Researcher: The binder covers a mostly helical surface of an HTH HARE-type domain-containing protein from Candidatus Woykebacteria, where aromatic side chains lie among charged and polar ones.

The target sequence, possibly a single domain: MARRAKIPIGEKHVSRAIKTKGGRASLEEITQHIWQYYPTLVRPEVPELYYGAFRVLKDRVSGILTRQKGGSFRNVSGKWEEIKQGGRS

The starting minibinder, 91 residues long: MTKEEISAEIVRLSLQNKPDEAFKLASKLPEAKDYVFGMIMPFVSIRNDKEKIEKAIKVLEKLLKTRKDFSKEFRIFLKMAIKVLKEELAQ

The predicted pose of the binder on its target:
Amino acid sequence: MARRAKIPIGEKHVSRAIKTKGGRASLEEITQHIWQYYPTLVRPEVPELYYGAFRVLKDRVSGILTRQKGGSFRNVSGKWEEIKQGGRS
Amino acid sequence: MTKEEISAEIVRLSLQNKPDEAFKLASKLPEAKDYVFGMIMPFVSIRNDKEKIEKAIKVLEKLLKTRKDFSKEFRIFLKMAIKVLKEELAQ
Repeated sequence: MARRAKIPIGEKHVSRAIKTKGGRASLEEITQHIWQYYPTLVRPEVPELYYGAFRVLKDRVSGILTRQKGGSFRNVSGKWEEIKQGGRS
Repeated sequence: MTKEEISAEIVRLSLQNKPDEAFKLASKLPEAKDYVFGMIMPFVSIRNDKEKIEKAIKVLEKLLKTRKDFSKEFRIFLKMAIKVLKEELAQ
């Protein structure tokens, strides 16, 4: 059984990334923001491991988005958006 | 642009603290892009620091020598990154 590494990011970081990208962002753009903004949370200590770690982060971001699809987030034409908390349905 | 030209420009943009442009350009390397994405901010972080650039060259040379599982596209990227970093040191 492969061990599960838990990157300490969550819905809040994804939400901020989307906002920073102008309210709509692709998976890669969201991942880029978190990689850029939260280096101590997401980047390995050793630079030799960076090349693979972005993909691990991207997979984690994808998991967050997918679990919250229809709740906190929606995908529109390949871009992710927040579903507004104060919005009425 | 060739894969070599794209790779070099990504590194140059990173060394100019233009990570968004580098990230966009890296999308043109479909085999390497996820690996290249992880290198952009590290390259930004070493900009203007000759000691860190020297260390990065050694890390990249070691990766090329010891890792046999990289795609050809990513190997091209690493070779061009070493070239651009060496050019940066020469300035």

Modeller: Every structure and binding effect here is a computed prediction, not a measurement.

Researcher: Is a binder with Phe23 to Gln and Tyr35 to Glu going to bind worse?

Modeller: Yes, worse, by prediction, with no reliable pose. Originally Phe23 rests against target Gln32 and Tyr35 against target Tyr51. Polar replacements probably cover these residues less well.

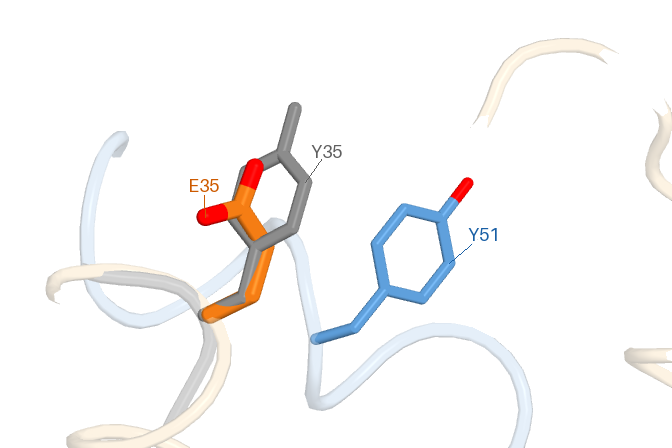
Tyr35 to Glu beside target Tyr51, with the old side chain gray, the new one orange and target residues blue. Each close-up shows one of several predicted models, with close polar atoms joined by dashes; the text goes by what most predictions agree on, which may be fewer bonds.

Researcher: Are Pro19 to Phe, Phe37 to Lys and Arg67 to Lys an improvement?

Modeller: No, a predicted setback. Originally Pro19 makes no lasting contact, Phe37 lies against target Glu28 and Phe54, and Arg67 hydrogen-bonds to target Tyr51. The variant's placement is uncertain, leaving the cause open.

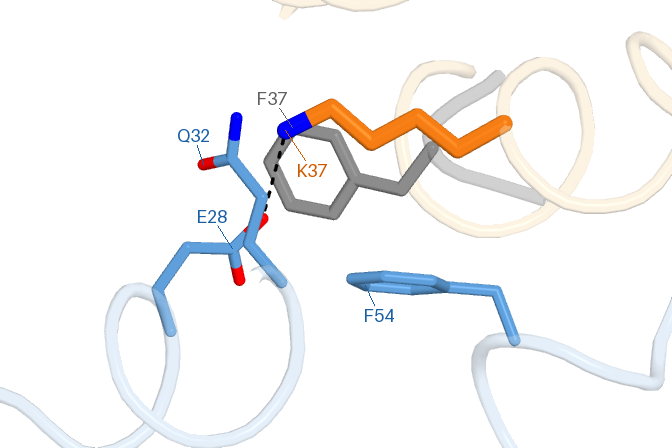
Phe37 to Lys near target Glu28, Gln32 and Phe54.

Researcher: Are Asp34 to Gln, Met41 to Thr and Phe74 to Trp likely to hurt?

Modeller: Yes, they likely do, and no clear pose emerges. Asp34 loses the charge that pairs with target Lys58, Met41 shortens beside target Trp35 and Gln36, and Phe74 grows beside target Tyr51. Any could matter.

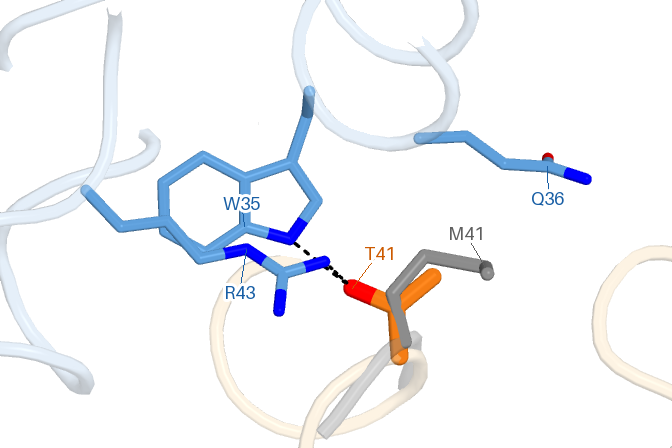
Met41 to Thr near target Trp35, Gln36 and Arg43.

Researcher: With Phe37 to Lys, Pro42 to Tyr and Val59 to Gln, does the binder hold on differently?

Modeller: Yes, it is predicted to hold far better. In helix 3, Lys37 forms a salt bridge with target Glu28 while still touching Phe54, and Tyr42 reaches target Pro47 as well as the proline's partner, Tyr50. In helix 4, Gln59 adds a hydrogen bond to target Glu48, which valine only touches. Each suits its neighbours, though none earns separate credit. All three carry forward into the best design so far.

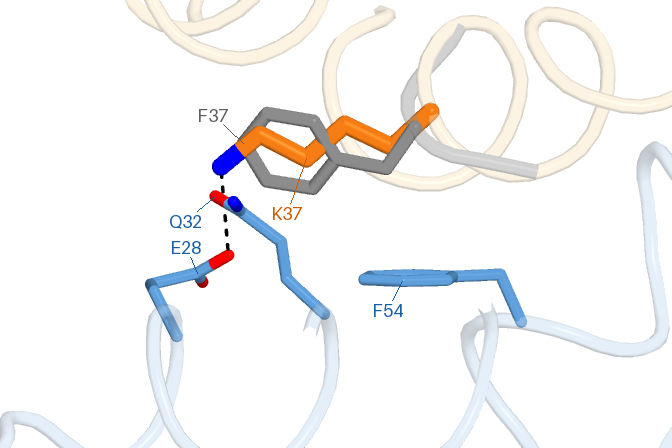
Phe37 to Lys near target Glu28, Gln32 and Phe54.

Researcher: If that design acquires Asp20 to Ser and Lys37 to Glu, which way does binding move?

Modeller: Sharply downward, most likely, with no dependable pose. Asp20's hydrogen bond to target Gln36 is at stake, and Glu37 would put a negative charge by target Glu28, plausibly turning attraction into repulsion.

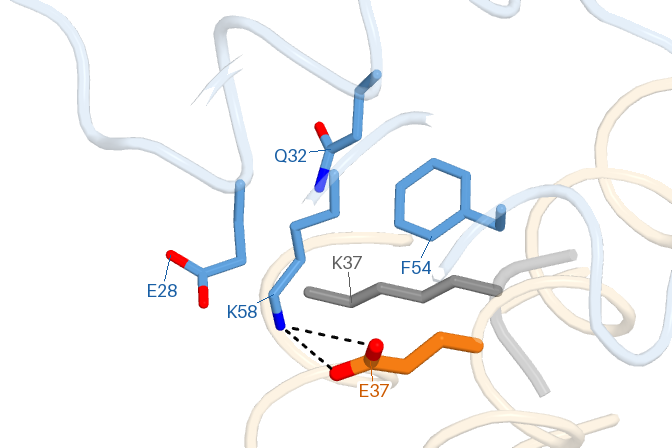
Lys37 to Glu near target Glu28, Gln32, Phe54 and Lys58.

Researcher: Would Met41 to Trp, Tyr42 to Ile and Phe70 to Lys bind worse?

Modeller: Yes, far worse, the prediction says. Trp41 keeps methionine's contacts with target Trp35 and Arg43, but Ile42 loses target Pro47, and loop residue 70 lets go of target Tyr51. Losing those aromatic rings may be the cost.

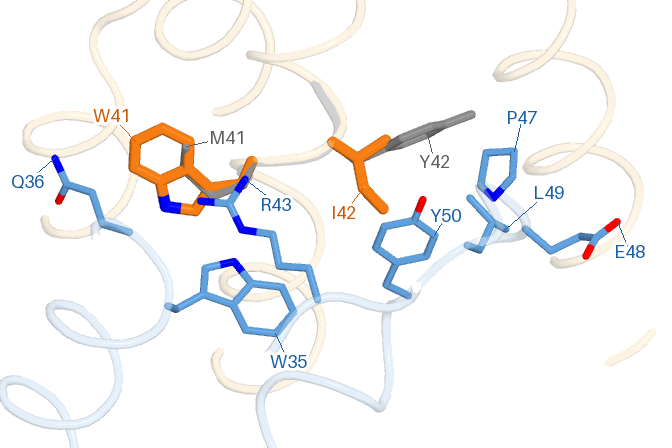
Met41 to Trp and Tyr42 to Ile near target Trp35, Arg43, Pro47 and Tyr50.

Researcher: Do Lys37 to Asp and Phe70 to Leu improve on the best design so far?

Modeller: No, they are a computed step backward. Asp37 hydrogen-bonds to target Gln32 and, through backbone, to target Trp35, but the Glu28 salt bridge goes. Leu70 no longer holds target Tyr51. The new bonds apparently don't compensate.

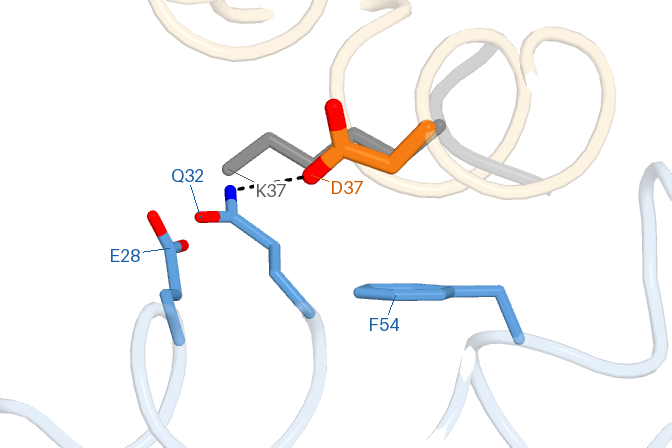
Lys37 to Asp near target Glu28, Gln32 and Phe54.

Researcher: Should Phe23 to Leu and Phe70 to Arg harm the interaction?

Modeller: Yes, severely, in a prediction that settles on no pose. Phe23, in helix 2, spans target Gln32, Trp35 and Gln36, which leucine may be too small to do. Phe70's ring beside target Tyr51 also goes.

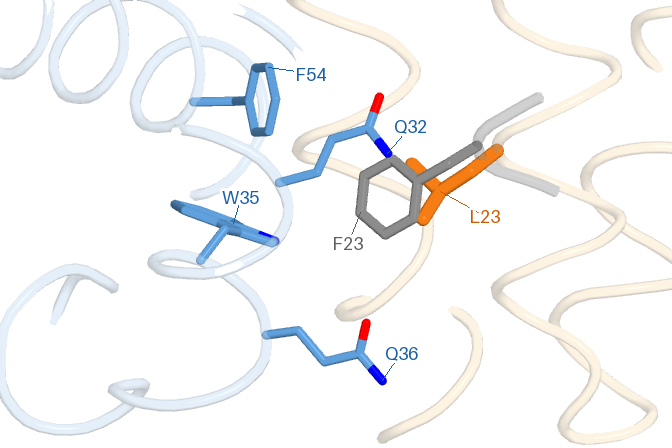
Phe23 to Leu near target Gln32, Trp35, Gln36 and Phe54.

Researcher: Does the hold change with Phe23 to Leu, Leu63 to Asp and Arg67 to Leu?

Modeller: Yes, the modelled hold weakens greatly, and the placement is unclear. Besides losing Phe23, the binder swaps Leu63's nonpolar contact with target Tyr51 for a charge, and Leu67's side chain cannot make arginine's hydrogen bond to it.

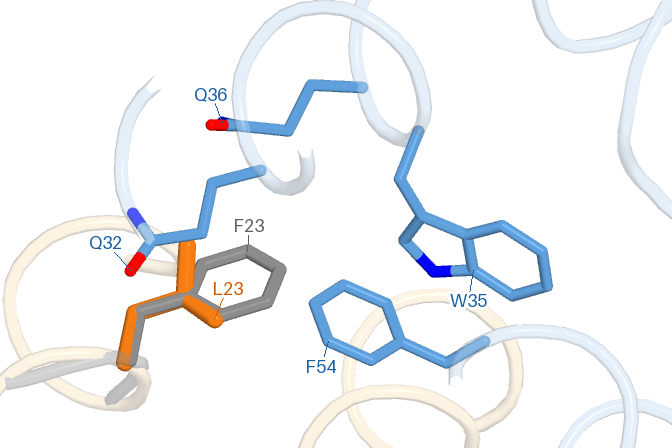
Phe23 to Leu, overlaid on the earlier design's pose, near target Gln32, Trp35 and Gln36.

Researcher: Where would Phe23 to Thr, Asp34 to Gln and Tyr35 to Asn take binding?

Modeller: Far downward, by prediction, without a trustworthy pose. Two contacting rings become small polar groups, and neutral Gln34 cannot keep aspartate's salt bridges to target Arg55 and Lys58.

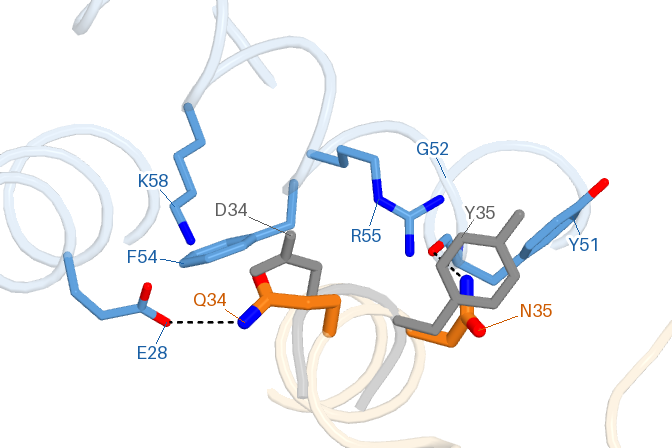
Asp34 to Gln and Tyr35 to Asn near target Tyr51, Arg55 and Lys58.

Researcher: Will the variant with Lys37 to Arg and Met39 to Ile bind worse?

Modeller: No, about equally, as computed. Arg37 stays against target Phe54 but loses the Glu28 salt bridge, while Ile39 only grazes target Tyr50 and Tyr51, where methionine rests on Tyr51. The contacts don't explain the tie, but it suggests that bridge is dispensable. Neither mutation is kept.

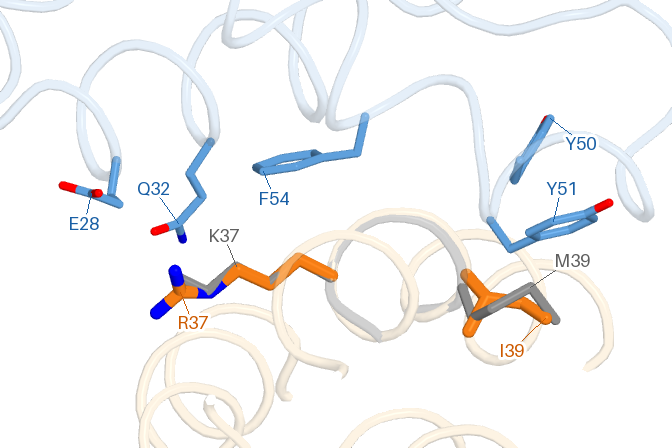
Lys37 to Arg and Met39 to Ile near target Glu28, Tyr50, Tyr51 and Phe54.

Researcher: Are Phe23 to Asp, Tyr35 to Val and Phe74 to Trp an improvement?

Modeller: No, a large predicted setback, with the pose unresolved. Asp23 is a small charged substitute for the ring against target Trp35, and both other mutations reshape the packing around target Tyr51.

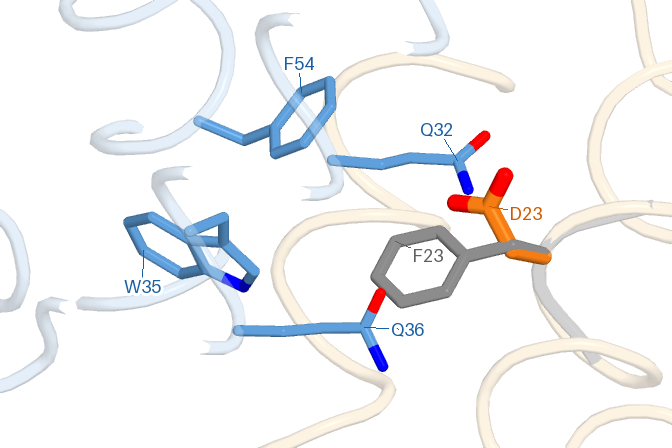
Phe23 to Asp, overlaid on the earlier design's pose, near target Gln32, Trp35 and Gln36.

Researcher: Are Asp20 to Ser and Met41 to Tyr likely to hurt?

Modeller: No, the predicted interaction stays about the same. Ser20 drops the hydrogen bond to target Gln36, while Tyr41 keeps target Trp35 and Arg43 and adds Gln36 and Tyr50. These may offset each other, and neither is kept. Ser20 being tolerated here points toward Glu37 in the earlier pairing.

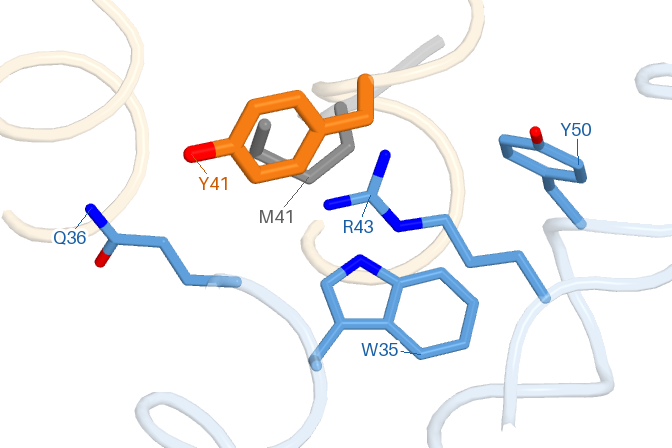
Met41 to Tyr near target Trp35, Gln36, Arg43 and Tyr50.

Researcher: Does the binder hold differently with Gly38 to Leu, Tyr42 to Phe and Leu63 to Tyr?

Modeller: Yes, much more weakly, in a prediction with no firm pose. Gly38 skims target Trp35, Tyr50 and Phe54, so leucine may not fit. Tyr63 could likewise crowd target Tyr51, while Phe42 only sheds a hydroxyl.

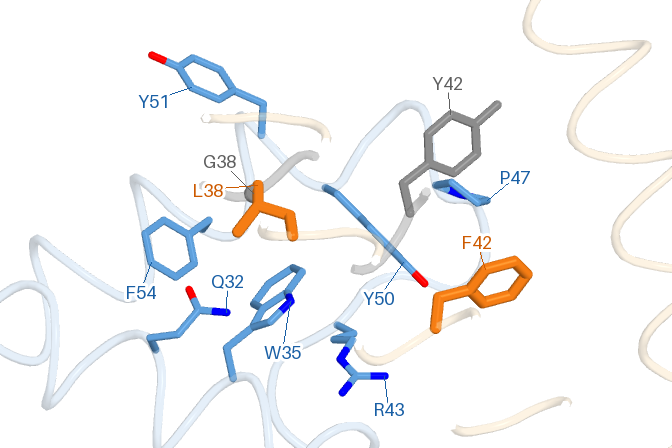
Gly38 to Leu and Tyr42 to Phe near target Trp35, Pro47, Tyr50 and Phe54.

Researcher: Which way does binding move with Tyr35 to Arg and Leu63 to Ile?

Modeller: Steeply downward, most likely, with uncertain placement. Both original residues lie against target Tyr51, whose surroundings may tolerate neither a new charge nor different branching.

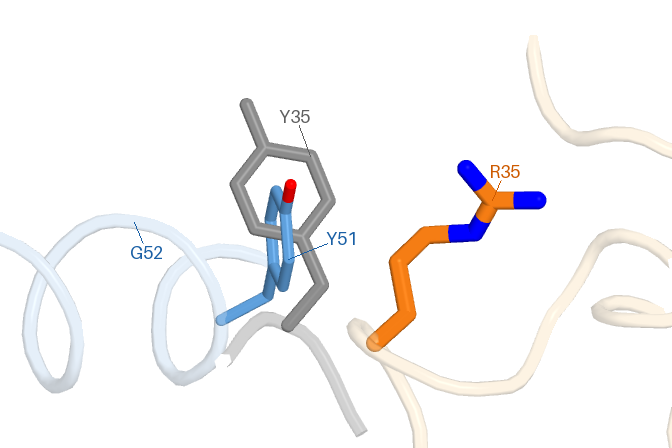
Tyr35 to Arg beside target Tyr51 and Gly52.

Researcher: Would Phe23 to Glu, Gly38 to Ser and Met39 to Ser bind worse?

Modeller: Yes, far worse by prediction, with no convincing pose. Nonpolar contacts with target Trp35 and Tyr51 give way to polar groups, and Ser38 adds a side chain where room may be scarce.

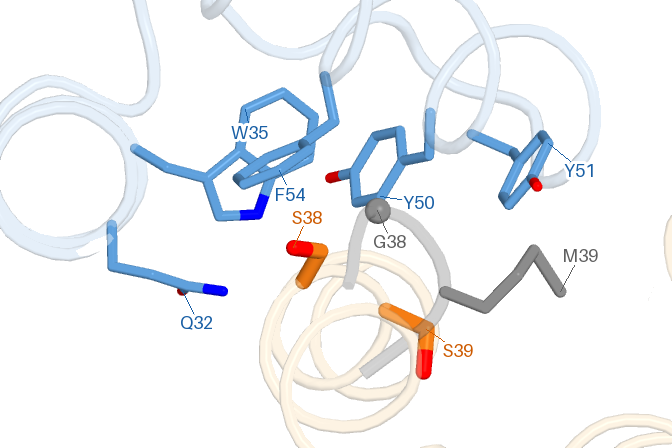
Gly38 to Ser and Met39 to Ser near target Trp35, Tyr50, Tyr51 and Phe54.

Researcher: Do Ser45 to Asp and Arg67 to Lys improve on the best design so far?

Modeller: Yes, a predicted improvement, and both are kept. Ser45, in helix 3, has no lasting partner, whereas Asp45 forms a salt bridge with Arg43 in a target loop. Lys67 gives up arginine's hydrogen bond and just brushes target Tyr51. The new charge pair is the likelier cause, though it isn't isolated.

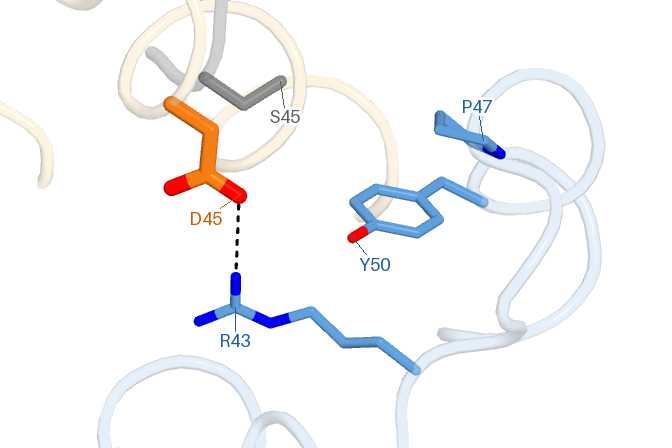
Ser45 to Asp near target Arg43, Pro47 and Tyr50.

Researcher: Which design comes out best overall?

Modeller: The one combining Phe37 to Lys, Pro42 to Tyr, Ser45 to Asp, Val59 to Gln and Arg67 to Lys. It is predicted to bind far better than the start, with a confidently modelled interface.

Its sequence: MTKEEISAEIVRLSLQNKPDEAFKLASKLPEAKDYVKGMIMYFVDIRNDKEKIEKAIKQLEKLLKTKKDFSKEFRIFLKMAIKVLKEELAQ

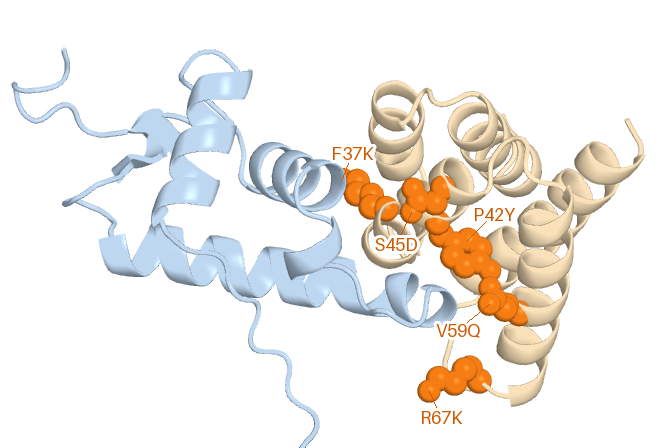
The final complex, with the target pale blue, the binder pale orange and side chains that differ from the start as orange spheres.

Researcher: What does this target want from a binder?

Modeller: The predictions favor aromatic and nonpolar side chains around target Tyr51, supplied by the binder's Tyr35, Met39, Leu63, Phe70 and Phe74. They favor Phe23 over target Gln32 and Gln36, Tyr42 against target Pro47 and Tyr50, a sizeable side chain at 41 against target Trp35, and glycine at 38.

Around that core, they favor complementary polar groups: Asp34 for target Arg55 and Lys58, Asp45 for target Arg43, Gln59 for target Glu48, and lysine or arginine at 37 near target Glu28 and Phe54.

They argue against an acid at binder position 37, added bulk at 38, and replacing the rings at 23, 35 or 70. Because every step combines mutations, each single-position preference remains an inference.